Side-chain swaps in a minibinder for an ArsR-type domain

The target, an HTH ArsR-type domain-containing protein from Methanobrevibacter: MSKVCEIKSIRNEIVEEVSKKMLPEEKYYESSNTFKILSDFNRVRIIDALNIGELCVCELSLLLDMSQSAISHQLRLLRNNDIVKFRKEDKKVYYSLNDFKITELIEKVRNIE

The starting binder, 85 residues long: DEQQDLADLLLDVGEAAQEVERNGTKQAKEDLELATIAAYNFAKQFGLSDATIQELIDNPGGDGDYQRRLQEAFDAFLIERKIFL

Predicted structure:
Amino acid sequence: MSKVCEIKSIRNEIVEEVSKKMLPEEKYYESSNTFKILSDFNRVRIIDALNIGELCVCELSLLLDMSQSAISHQLRLLRNNDIVKFRKEDKKVYYSLNDFKITELIEKVRNIE
Amino acid sequence: DEQQDLADLLLDVGEAAQEVERNGTKQAKEDLELATIAAYNFAKQFGLSDATIQELIDNPGGDGDYQRRLQEAFDAFLIERKIFL
């Protein structure tokens, strides 16, 4: 028992009940990571674009007025978090959305009907 | 700045290659492949030859010497375009 909890109170009972209802640590890690991904202006725009259509780095760069290196960096992050996927066709790589939960969350924040 | 954008993409290739050497995971190899394709496609847009692009990709210095090599590649590209025009 830590020094912080040396004083007996009804708070010990509520702390124990809350603890039993808390989620496993990995659930908090997952939700925290989701918000971290969504906290970037350019990343949200990339997600929206890929929800509408399949696009390559060059097309995203033109659409969003971003350098191709910046787009490539963001796509790597999104891919490594399983939010986007890709397919190769000849010498082009086309990206599309893999995780549609992200777009549902974005829509709720925007208060779209 | 297109030269800086290509330099950044080539740095990504070099960093990804180092990660494959350290790690060798499927994700690291995928990152290297995609970084290489992005750098390649960007350089092709500006008319660099396949040989020039491959040399840049194979020799990602990642420091000040890299800027000089990149400038030389772009200068060669401009000469090639004037020859065809």
């Amino acid at each position: 028992m830590s020094k912080v909890c040396e004083i007996k109170s009804i708070r010990n009972e509520i702390v124990e009940e809350v603890s039993k209802k808390m989620l496993p640590e990995e659930k908090y890690y997952e939700s925290s990571n989701t918000f971290k991904i969504l906290s970037d202006f350019n990343r949200v725009r990339i997600i929206d674009a890929l929800n509408i259509g399949e696009l390559c780095v060059c097309e995203l760069s033109l659409l969003l007025d971003m350098s191709q290196s910046a787009i490539s960096h963001q796509l790597r992050l999104l891919r490594n978090n399983d939010i986007v996927k890709f397919r190769k066709e000849d010498k082009k790589v086309y990206y599309s959305l893999n995780d549609f939960k992200i777009t549902e969350l974005i829509e709720k924040v925007r208060n779209i009907e | 700045d297109e030269q800086q954008d290509l330099a950044d993409l080539l740095l990504d290739v070099g960093e990804a290659a180092q990660e494959v050497e350290r790690n060798g995971t499927k994700q690291a190899k995928e990152d290297l492949e995609l970084a290489t394709i992005a750098a390649y496609n960007f350089a092709k847009q500006f008319g660099l030859s396949d040989a020039t692009i491959q040399e840049l990709i194979d020799n990602p210095g990642g420091d000040g010497d890299y800027q000089r090599r990149l400038q030389e590649a772009f200068d060669a590209f401009l000469i090639e375009r004037k020859i065809f025009l």

The site includes the target's helical residues Gln68, Ser69, His73, Arg76, Arg79 and Asn80, strand residues Phe86, Lys88 and Val93, and loop residues Ser67 and Lys91. The binder meets it with helices 1 and 2. Every structure and outcome here comes from computation, not measurement. Each candidate is compared with the template, the best design so far, whose residues the swaps replace.

1. Q: Does A7F/Q27E leave the target bound more firmly in the model? A: No, about as firmly. Binder position 7, in helix 1, has no steady target contact as either Ala or Phe. In helix 2, Gln27 hydrogen-bonds to and rests against the target's Asn80, while Glu27 only grazes it. That hydrogen bond seems dispensable, and the template stays.

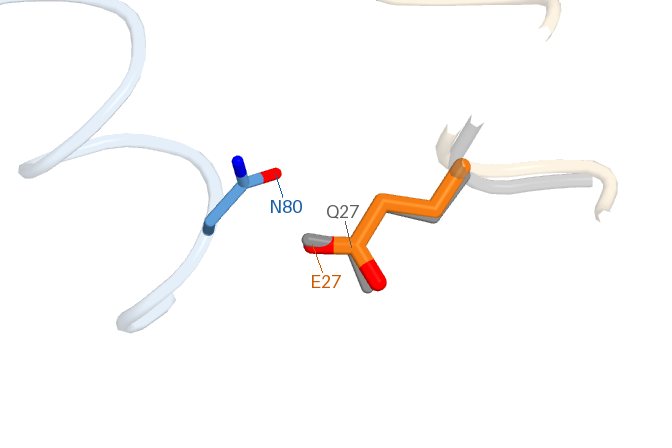
Q27E near Asn80, with the old side chain gray, the new one orange and target residues blue. Each close-up shows one of several predicted models, with close polar atoms joined by dashes; only those that persist from model to model count as bonds in the text.

2. Q: How does predicted affinity respond to Q27E/E30I? A: It holds roughly steady. The binder's Glu30, in helix 2, forms a salt bridge with the target's Arg79 and packs against Phe86. Ile30 packs against both but has no charge, while Glu27 leaves Asn80 and pairs with Arg79. One acid may be standing in for the other. Neither swap is kept.

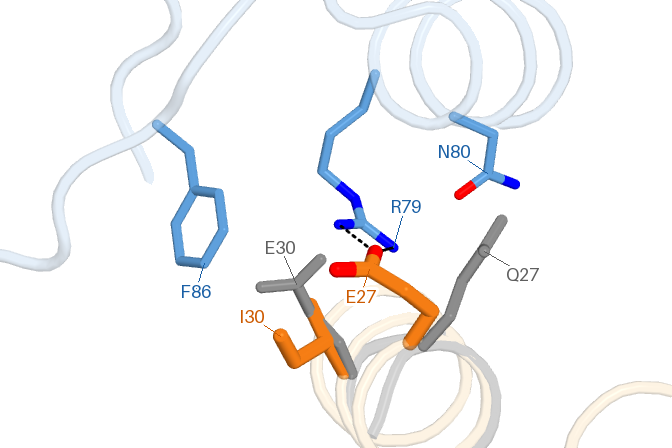
Q27E/E30I with the target's Arg79, Asn80 and Phe86.

3. Q: In the model, does D8N/A16F tighten or loosen the complex? A: It tightens it. Both swaps lie in helix 1. Binder position 8 only brushes the target's Ser69, as Asp or Asn. Ala16 has no steady contact, whereas Phe16 reaches the target's Arg76. Aromatic rings sit well against arginine, so this could explain the gain, though neither swap is tested alone. This candidate becomes the template.

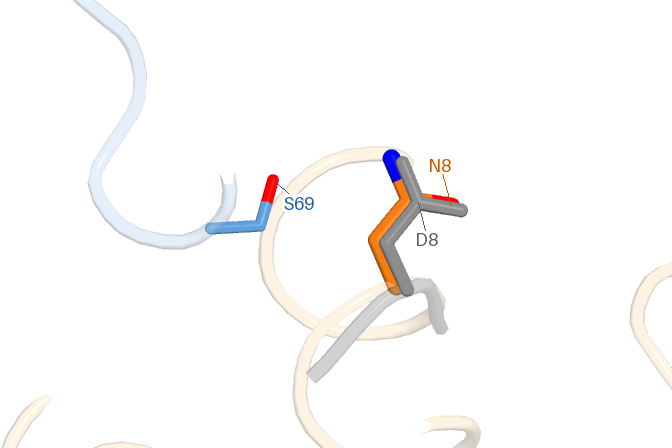
D8N beside the target's Ser69.

4. Q: Is L9D/F42S predicted to favour binding or disfavour it? A: It strongly disfavours it. In the template, Leu9 of helix 1 lies against the target's Gln68 and Ser69, and Phe42 of helix 2 also covers Gln68. The candidate cannot be placed reliably on the target. Trading two hydrophobic side chains for smaller polar ones probably removes that cover. The template stays.

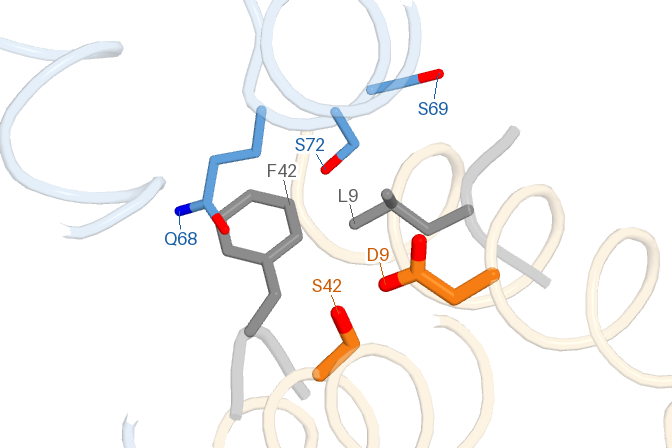
L9D/F42S with the target's Gln68, Ser69 and Ser72.

5. Q: Would E30N/D31T be expected to hold the target more firmly? A: No, far less firmly. The template's Glu30 pairs with the target's Arg79, and Asp31 forms salt bridges with both Arg76 and Arg79. With both replaced, the binding position is uncertain. Two neutral residues plausibly leave these arginines without partners, and the swaps are dropped.

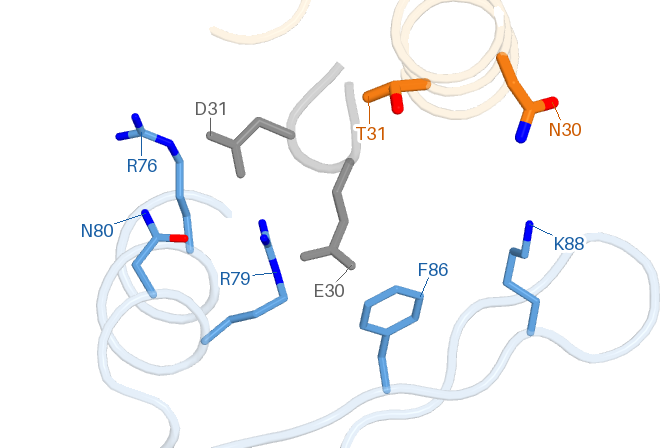
E30N/D31T laid onto the earlier design's pose, near the target's Arg76, Arg79 and Phe86.

6. Q: What happens to predicted affinity with E2M/T52D? A: It rises. Neither binder position 2, in helix 1, nor position 52, in helix 3, touches the target steadily before or after. Elsewhere, the binder's Tyr40 and its terminal Leu85 now pack against the target's Lys91. The effect seems indirect, and the contacts do not show how either swap causes it. Both are carried into the new template.

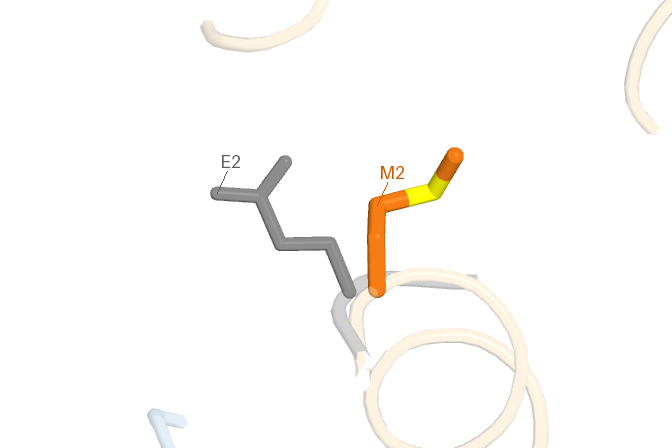
E2M, with no target residue close enough to be drawn.

7. Q: Does L9F/E30R tighten or loosen the modelled complex? A: It loosens it greatly, and no trustworthy arrangement emerges. The binder's Leu9 fits against the target's Gln68 and Ser69, where a ring may be too bulky. Arg30 would put a positive charge where Glu30 pairs with the target's Arg79. Either could be responsible, and the template stays.

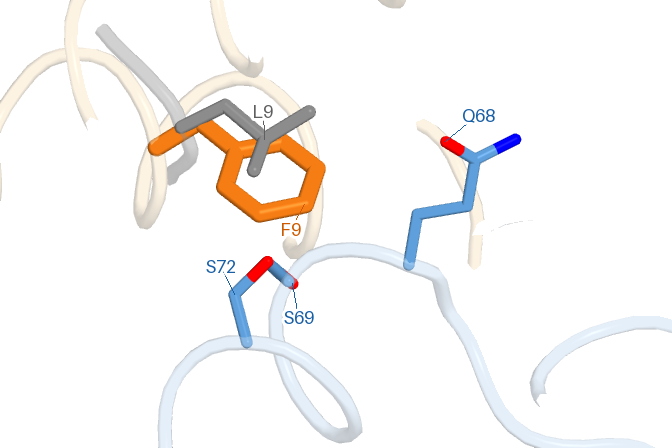
L9F overlaid on the earlier design's pose, beside the target's Gln68, Ser69 and Ser72.

8. Q: By prediction, does D5S/D12Y favour binding? A: It disfavours it heavily. In helix 1, the binder's Asp5 lies against the target's Ser67 and Gln68, hydrogen-bonding to the backbone of Gln68 and Ser69 and to the Ser69 side chain. Asp12 hydrogen-bonds to the target's His73. The candidate has no dependable fit, perhaps because short Ser cannot reproduce that network and Tyr is too large. Both swaps are discarded.

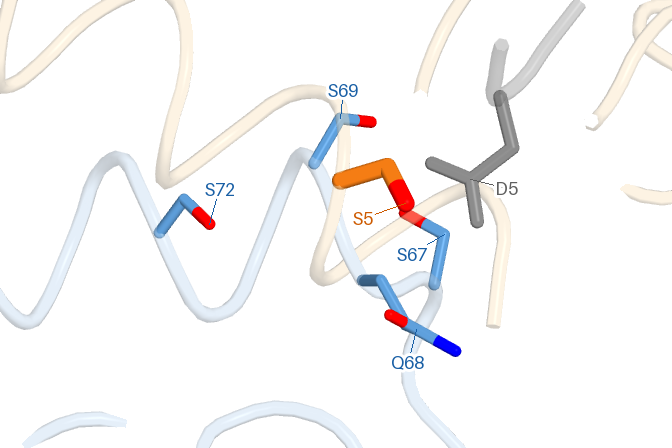
D5S on the earlier design's pose, with the target's Ser67, Gln68, Ser69 and Ser72.

9. Q: Does the model bind the target more firmly after L9E/E30M? A: No, much less firmly. Glu9 brings a charge to the spot where the binder's Leu9 covers the target's Gln68 and Ser69. Met30 might still lie against Phe86, but cannot form a salt bridge with Arg79. These remain inferences, since the model finds no convincing placement. The template stays.

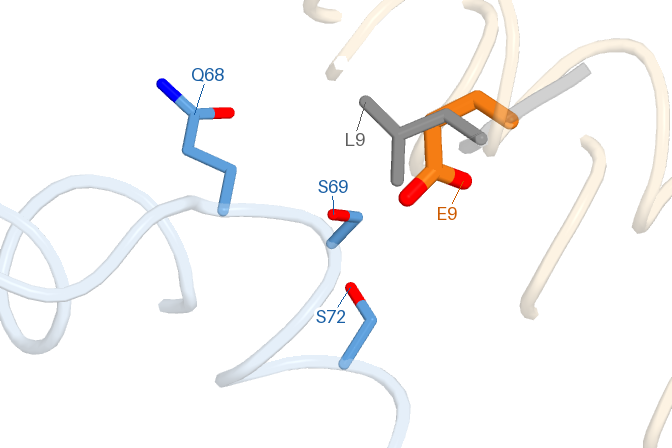
L9E with the target's Gln68, Ser69 and Ser72.

10. Q: How does Q27K/D31Y change predicted affinity? A: It falls sharply, and the docking becomes unreliable. The binder gives up Gln27, which meets the target's Asn80, and Asp31, which bridges Arg76 and Arg79. Adding a lysine and replacing an acid with a large ring probably both suit this positive patch poorly. Neither swap is kept.

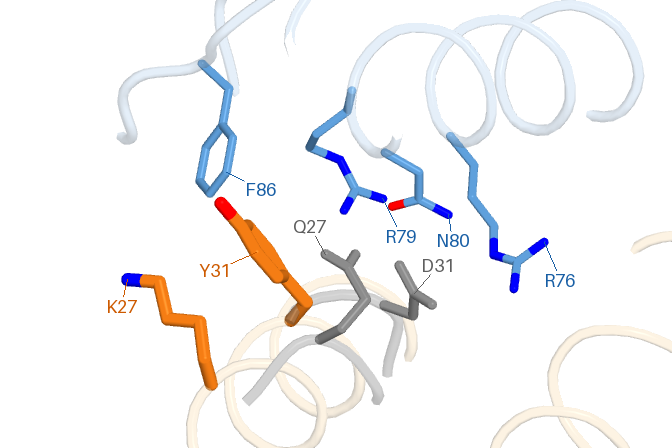
Q27K/D31Y laid onto the earlier design's pose, near the target's Arg76, Arg79 and Asn80.

11. Q: Is the computed complex tighter or looser with I37Q/Q45T? A: Far looser. Along helix 2, the binder's Ile37 makes a hydrophobic contact with the target's Val93, and Gln45 hydrogen-bonds to Gln68. No clear binding mode survives the swaps. Gln37 is likely too polar for valine, and Thr45 may be too short to reach its partner. The template stays.

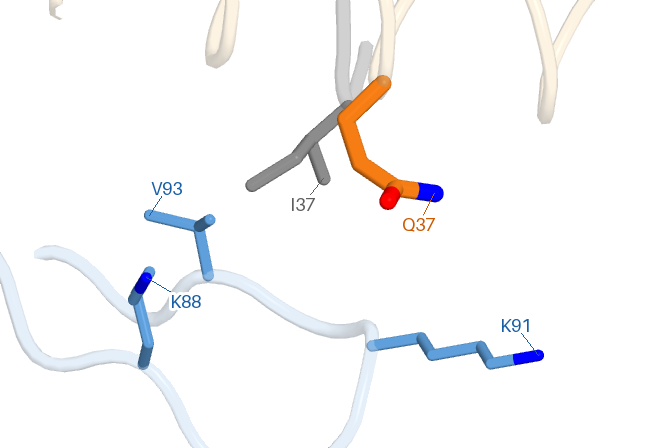
I37Q overlaid on the earlier design's pose, with the target's Lys88, Lys91 and Val93.

12. Q: Does Y40I/F46Y favour or disfavour predicted binding? A: It disfavours it. In helix 2, the binder's Tyr40 rests on the target's Lys91, but Ile40 makes no steady contact. Position 46 only skims Gln68 as Phe or Tyr. The binder's Leu85 also loses Lys91, and Leu9 loses Gln68. A long aromatic side chain may reach the lysine better than Ile, though the swaps are not separated. Both are dropped.

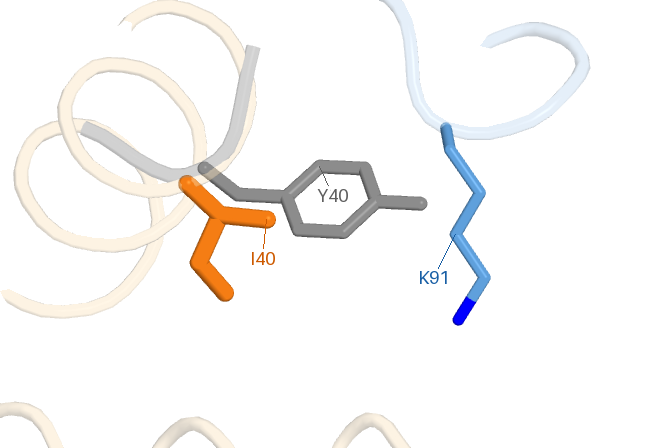
Y40I near the target's Lys91.

13. Q: With E19D/Q27E, is the target predicted to be held more firmly? A: No, about as firmly. The binder's Glu19, in helix 1, just brushes the target's Arg76, and the shorter Asp has no steady contact. Glu27 gives up the hydrogen bond to Asn80 and finds no lasting partner. Both original contacts appear peripheral, and the template stays.

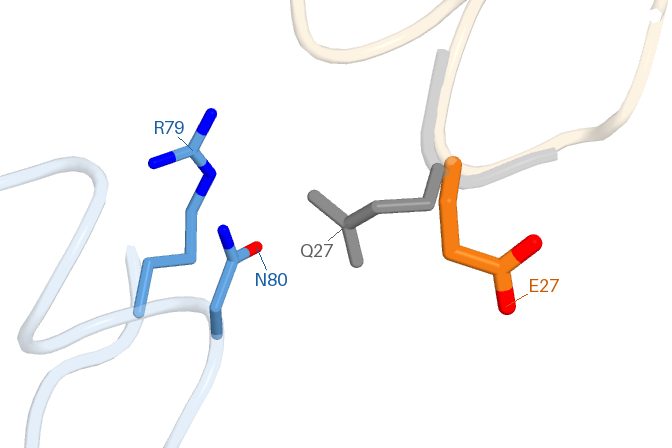
Q27E with the target's Arg79 and Asn80.

14. Q: What does D31S/L34D do to predicted affinity? A: It lowers it steeply. The binder's Asp31 pairs with the target's Arg76 and Arg79, while Leu34, a turn along helix 2, nestles among Arg79, Phe86 and Val93. The candidate's position on the target is unresolved. It probably both loses the salt bridges and puts a charge on a largely hydrophobic patch, and neither swap is kept.

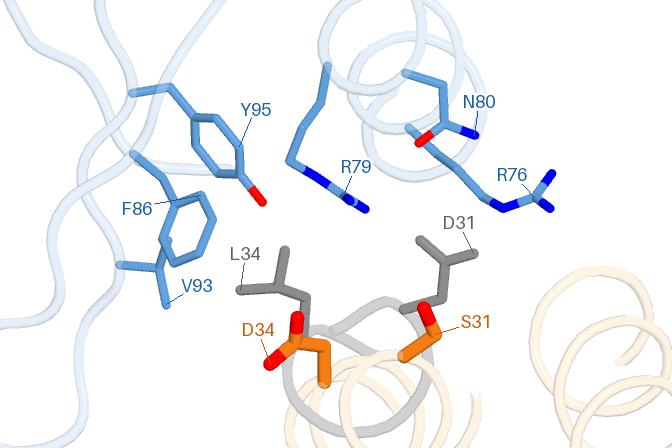
D31S/L34D on the earlier design's pose, with the target's Arg76, Arg79, Phe86 and Val93.

15. Q: In the model, does L9T/D12Y tighten or loosen the complex? A: It loosens it greatly. The binder's Leu9 covers the target's Gln68 and Ser69, but the smaller Thr only grazes Ser69. Tyr12 packs against Ser69 in place of the hydrogen bond from Asp12 to His73, and the binder's Leu85 loses Lys91. The new ring contact apparently cannot make up for these losses. The template stays.

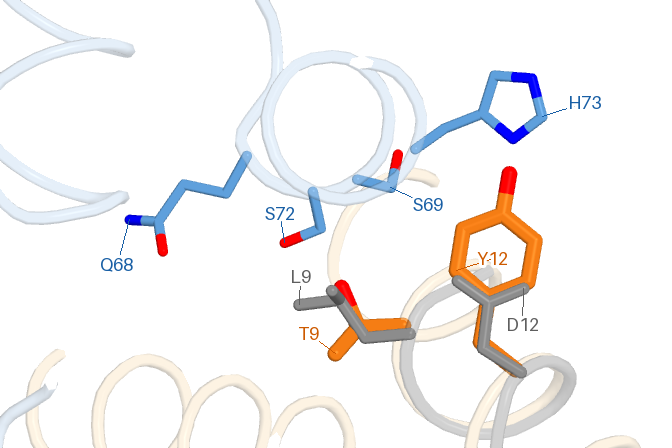
L9T/D12Y with the target's Gln68, Ser69 and His73.

16. Q: Is E30L/F42H expected to favour binding? A: It strongly disfavours it, leaving no credible placement. The binder's Leu30 cannot keep the Glu30 salt bridge to the target's Arg79, and His42 is smaller and more polar than the Phe covering Gln68. Ile30 is tolerated in candidate 2, but there Glu27 pairs with Arg79, so either swap could matter here. Both are discarded.

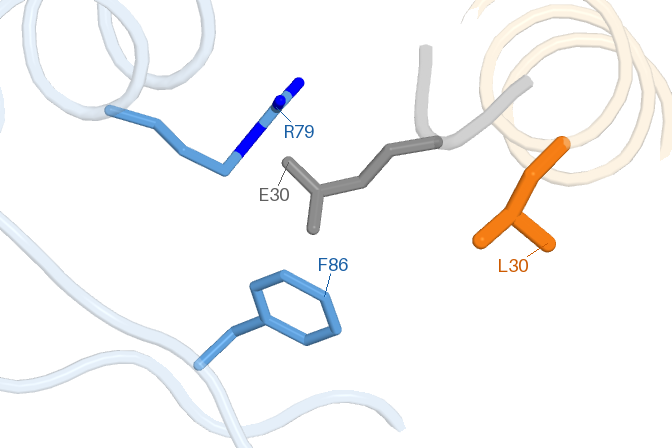
E30L laid onto the earlier design's pose, beside the target's Arg79 and Phe86.

17. Q: Does D5S/Q27D give a firmer modelled hold on the target? A: No, a far weaker one, with no reliable fit. The swaps remove the binder's Asp5, hydrogen-bonded to the target's Gln68 and Ser69, and Gln27, hydrogen-bonded to Asn80. Since Glu is tolerated at position 27 and Ser5 also appears in candidate 8, losing Asp5 is the likelier cause, although Asp27 is not tested separately. The template stays.

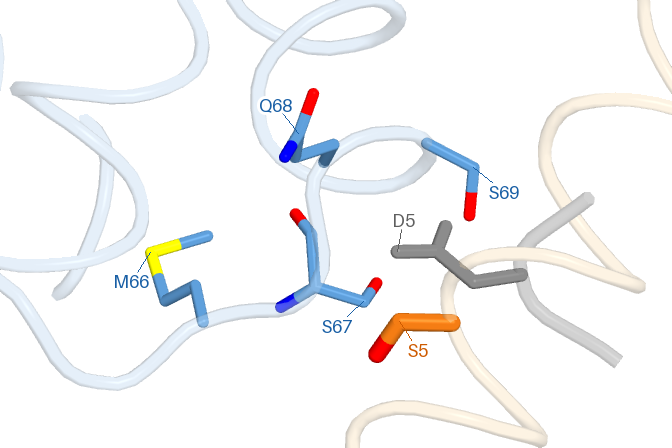
D5S overlaid on the earlier design's pose, with the target's Met66, Ser67, Gln68 and Ser69.

18. Q: How does predicted affinity change with L9F/E30Q? A: It falls sharply. The binder's Phe9 touches the target's Ser72 as well as Gln68 and Ser69, but Asp5 stops packing against Ser67 and Gln68, and Leu85 loses Lys91. Gln30 keeps Phe86 without the salt bridge to Arg79. The ring may displace its neighbour, and the lost charge may add to the cost. Neither swap is kept.

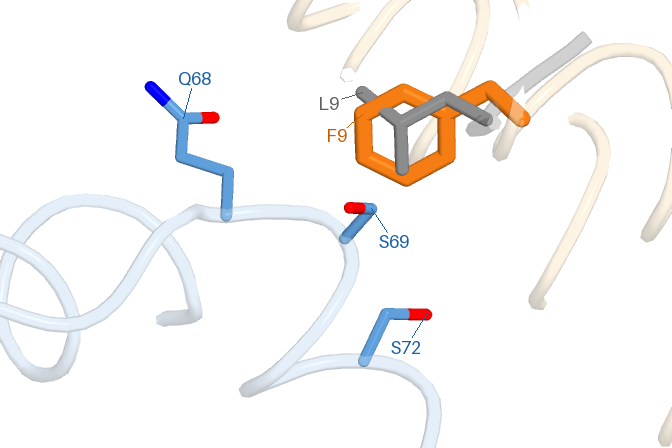
L9F beside the target's Gln68, Ser69 and Ser72.

The best design overall is candidate 6, carrying E2M/D8N/A16F/T52D. It is predicted to bind far better than the start, with a confidently modelled interface.

Its sequence: DMQQDLANLLLDVGEFAQEVERNGTKQAKEDLELATIAAYNFAKQFGLSDADIQELIDNPGGDGDYQRRLQEAFDAFLIERKIFL

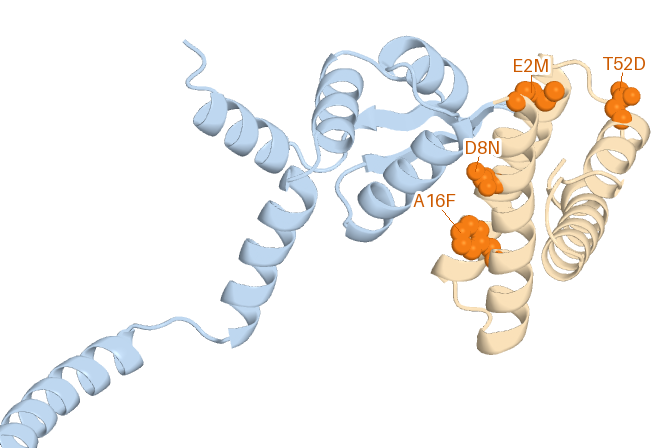
The whole final complex, with the target pale blue, the binder pale orange and side chains that differ from the start as orange spheres.

What does this target want from a binder? Because the swaps come in pairs, single-position preferences are inferences. On helix 1, the predictions favour Asp5 for hydrogen bonds to the target's Gln68 and Ser69, a medium-sized hydrophobic Leu9 over those same residues, Asp12 facing His73, and an aromatic Phe16 against Arg76.

On helix 2, they favour acids facing the target's arginines: Asp31, plus Glu30 or possibly Glu27 in its place. They favour hydrophobic Leu34 and Ile37 on the Phe86 and Val93 patch, Tyr40 against Lys91, and Phe42 with Gln45 at Gln68. The binder's Glu33 pairs with the target's Lys88 and Asn41 hydrogen-bonds to the Lys91 backbone, but neither is varied. Positions 7, 19 and 27 accept some change.

The predictions argue against removing Asp5, Asp12 or Asp31, adding positive charge near Arg76 and Arg79, making the hydrophobic contacts polar, or enlarging Leu9 to a ring.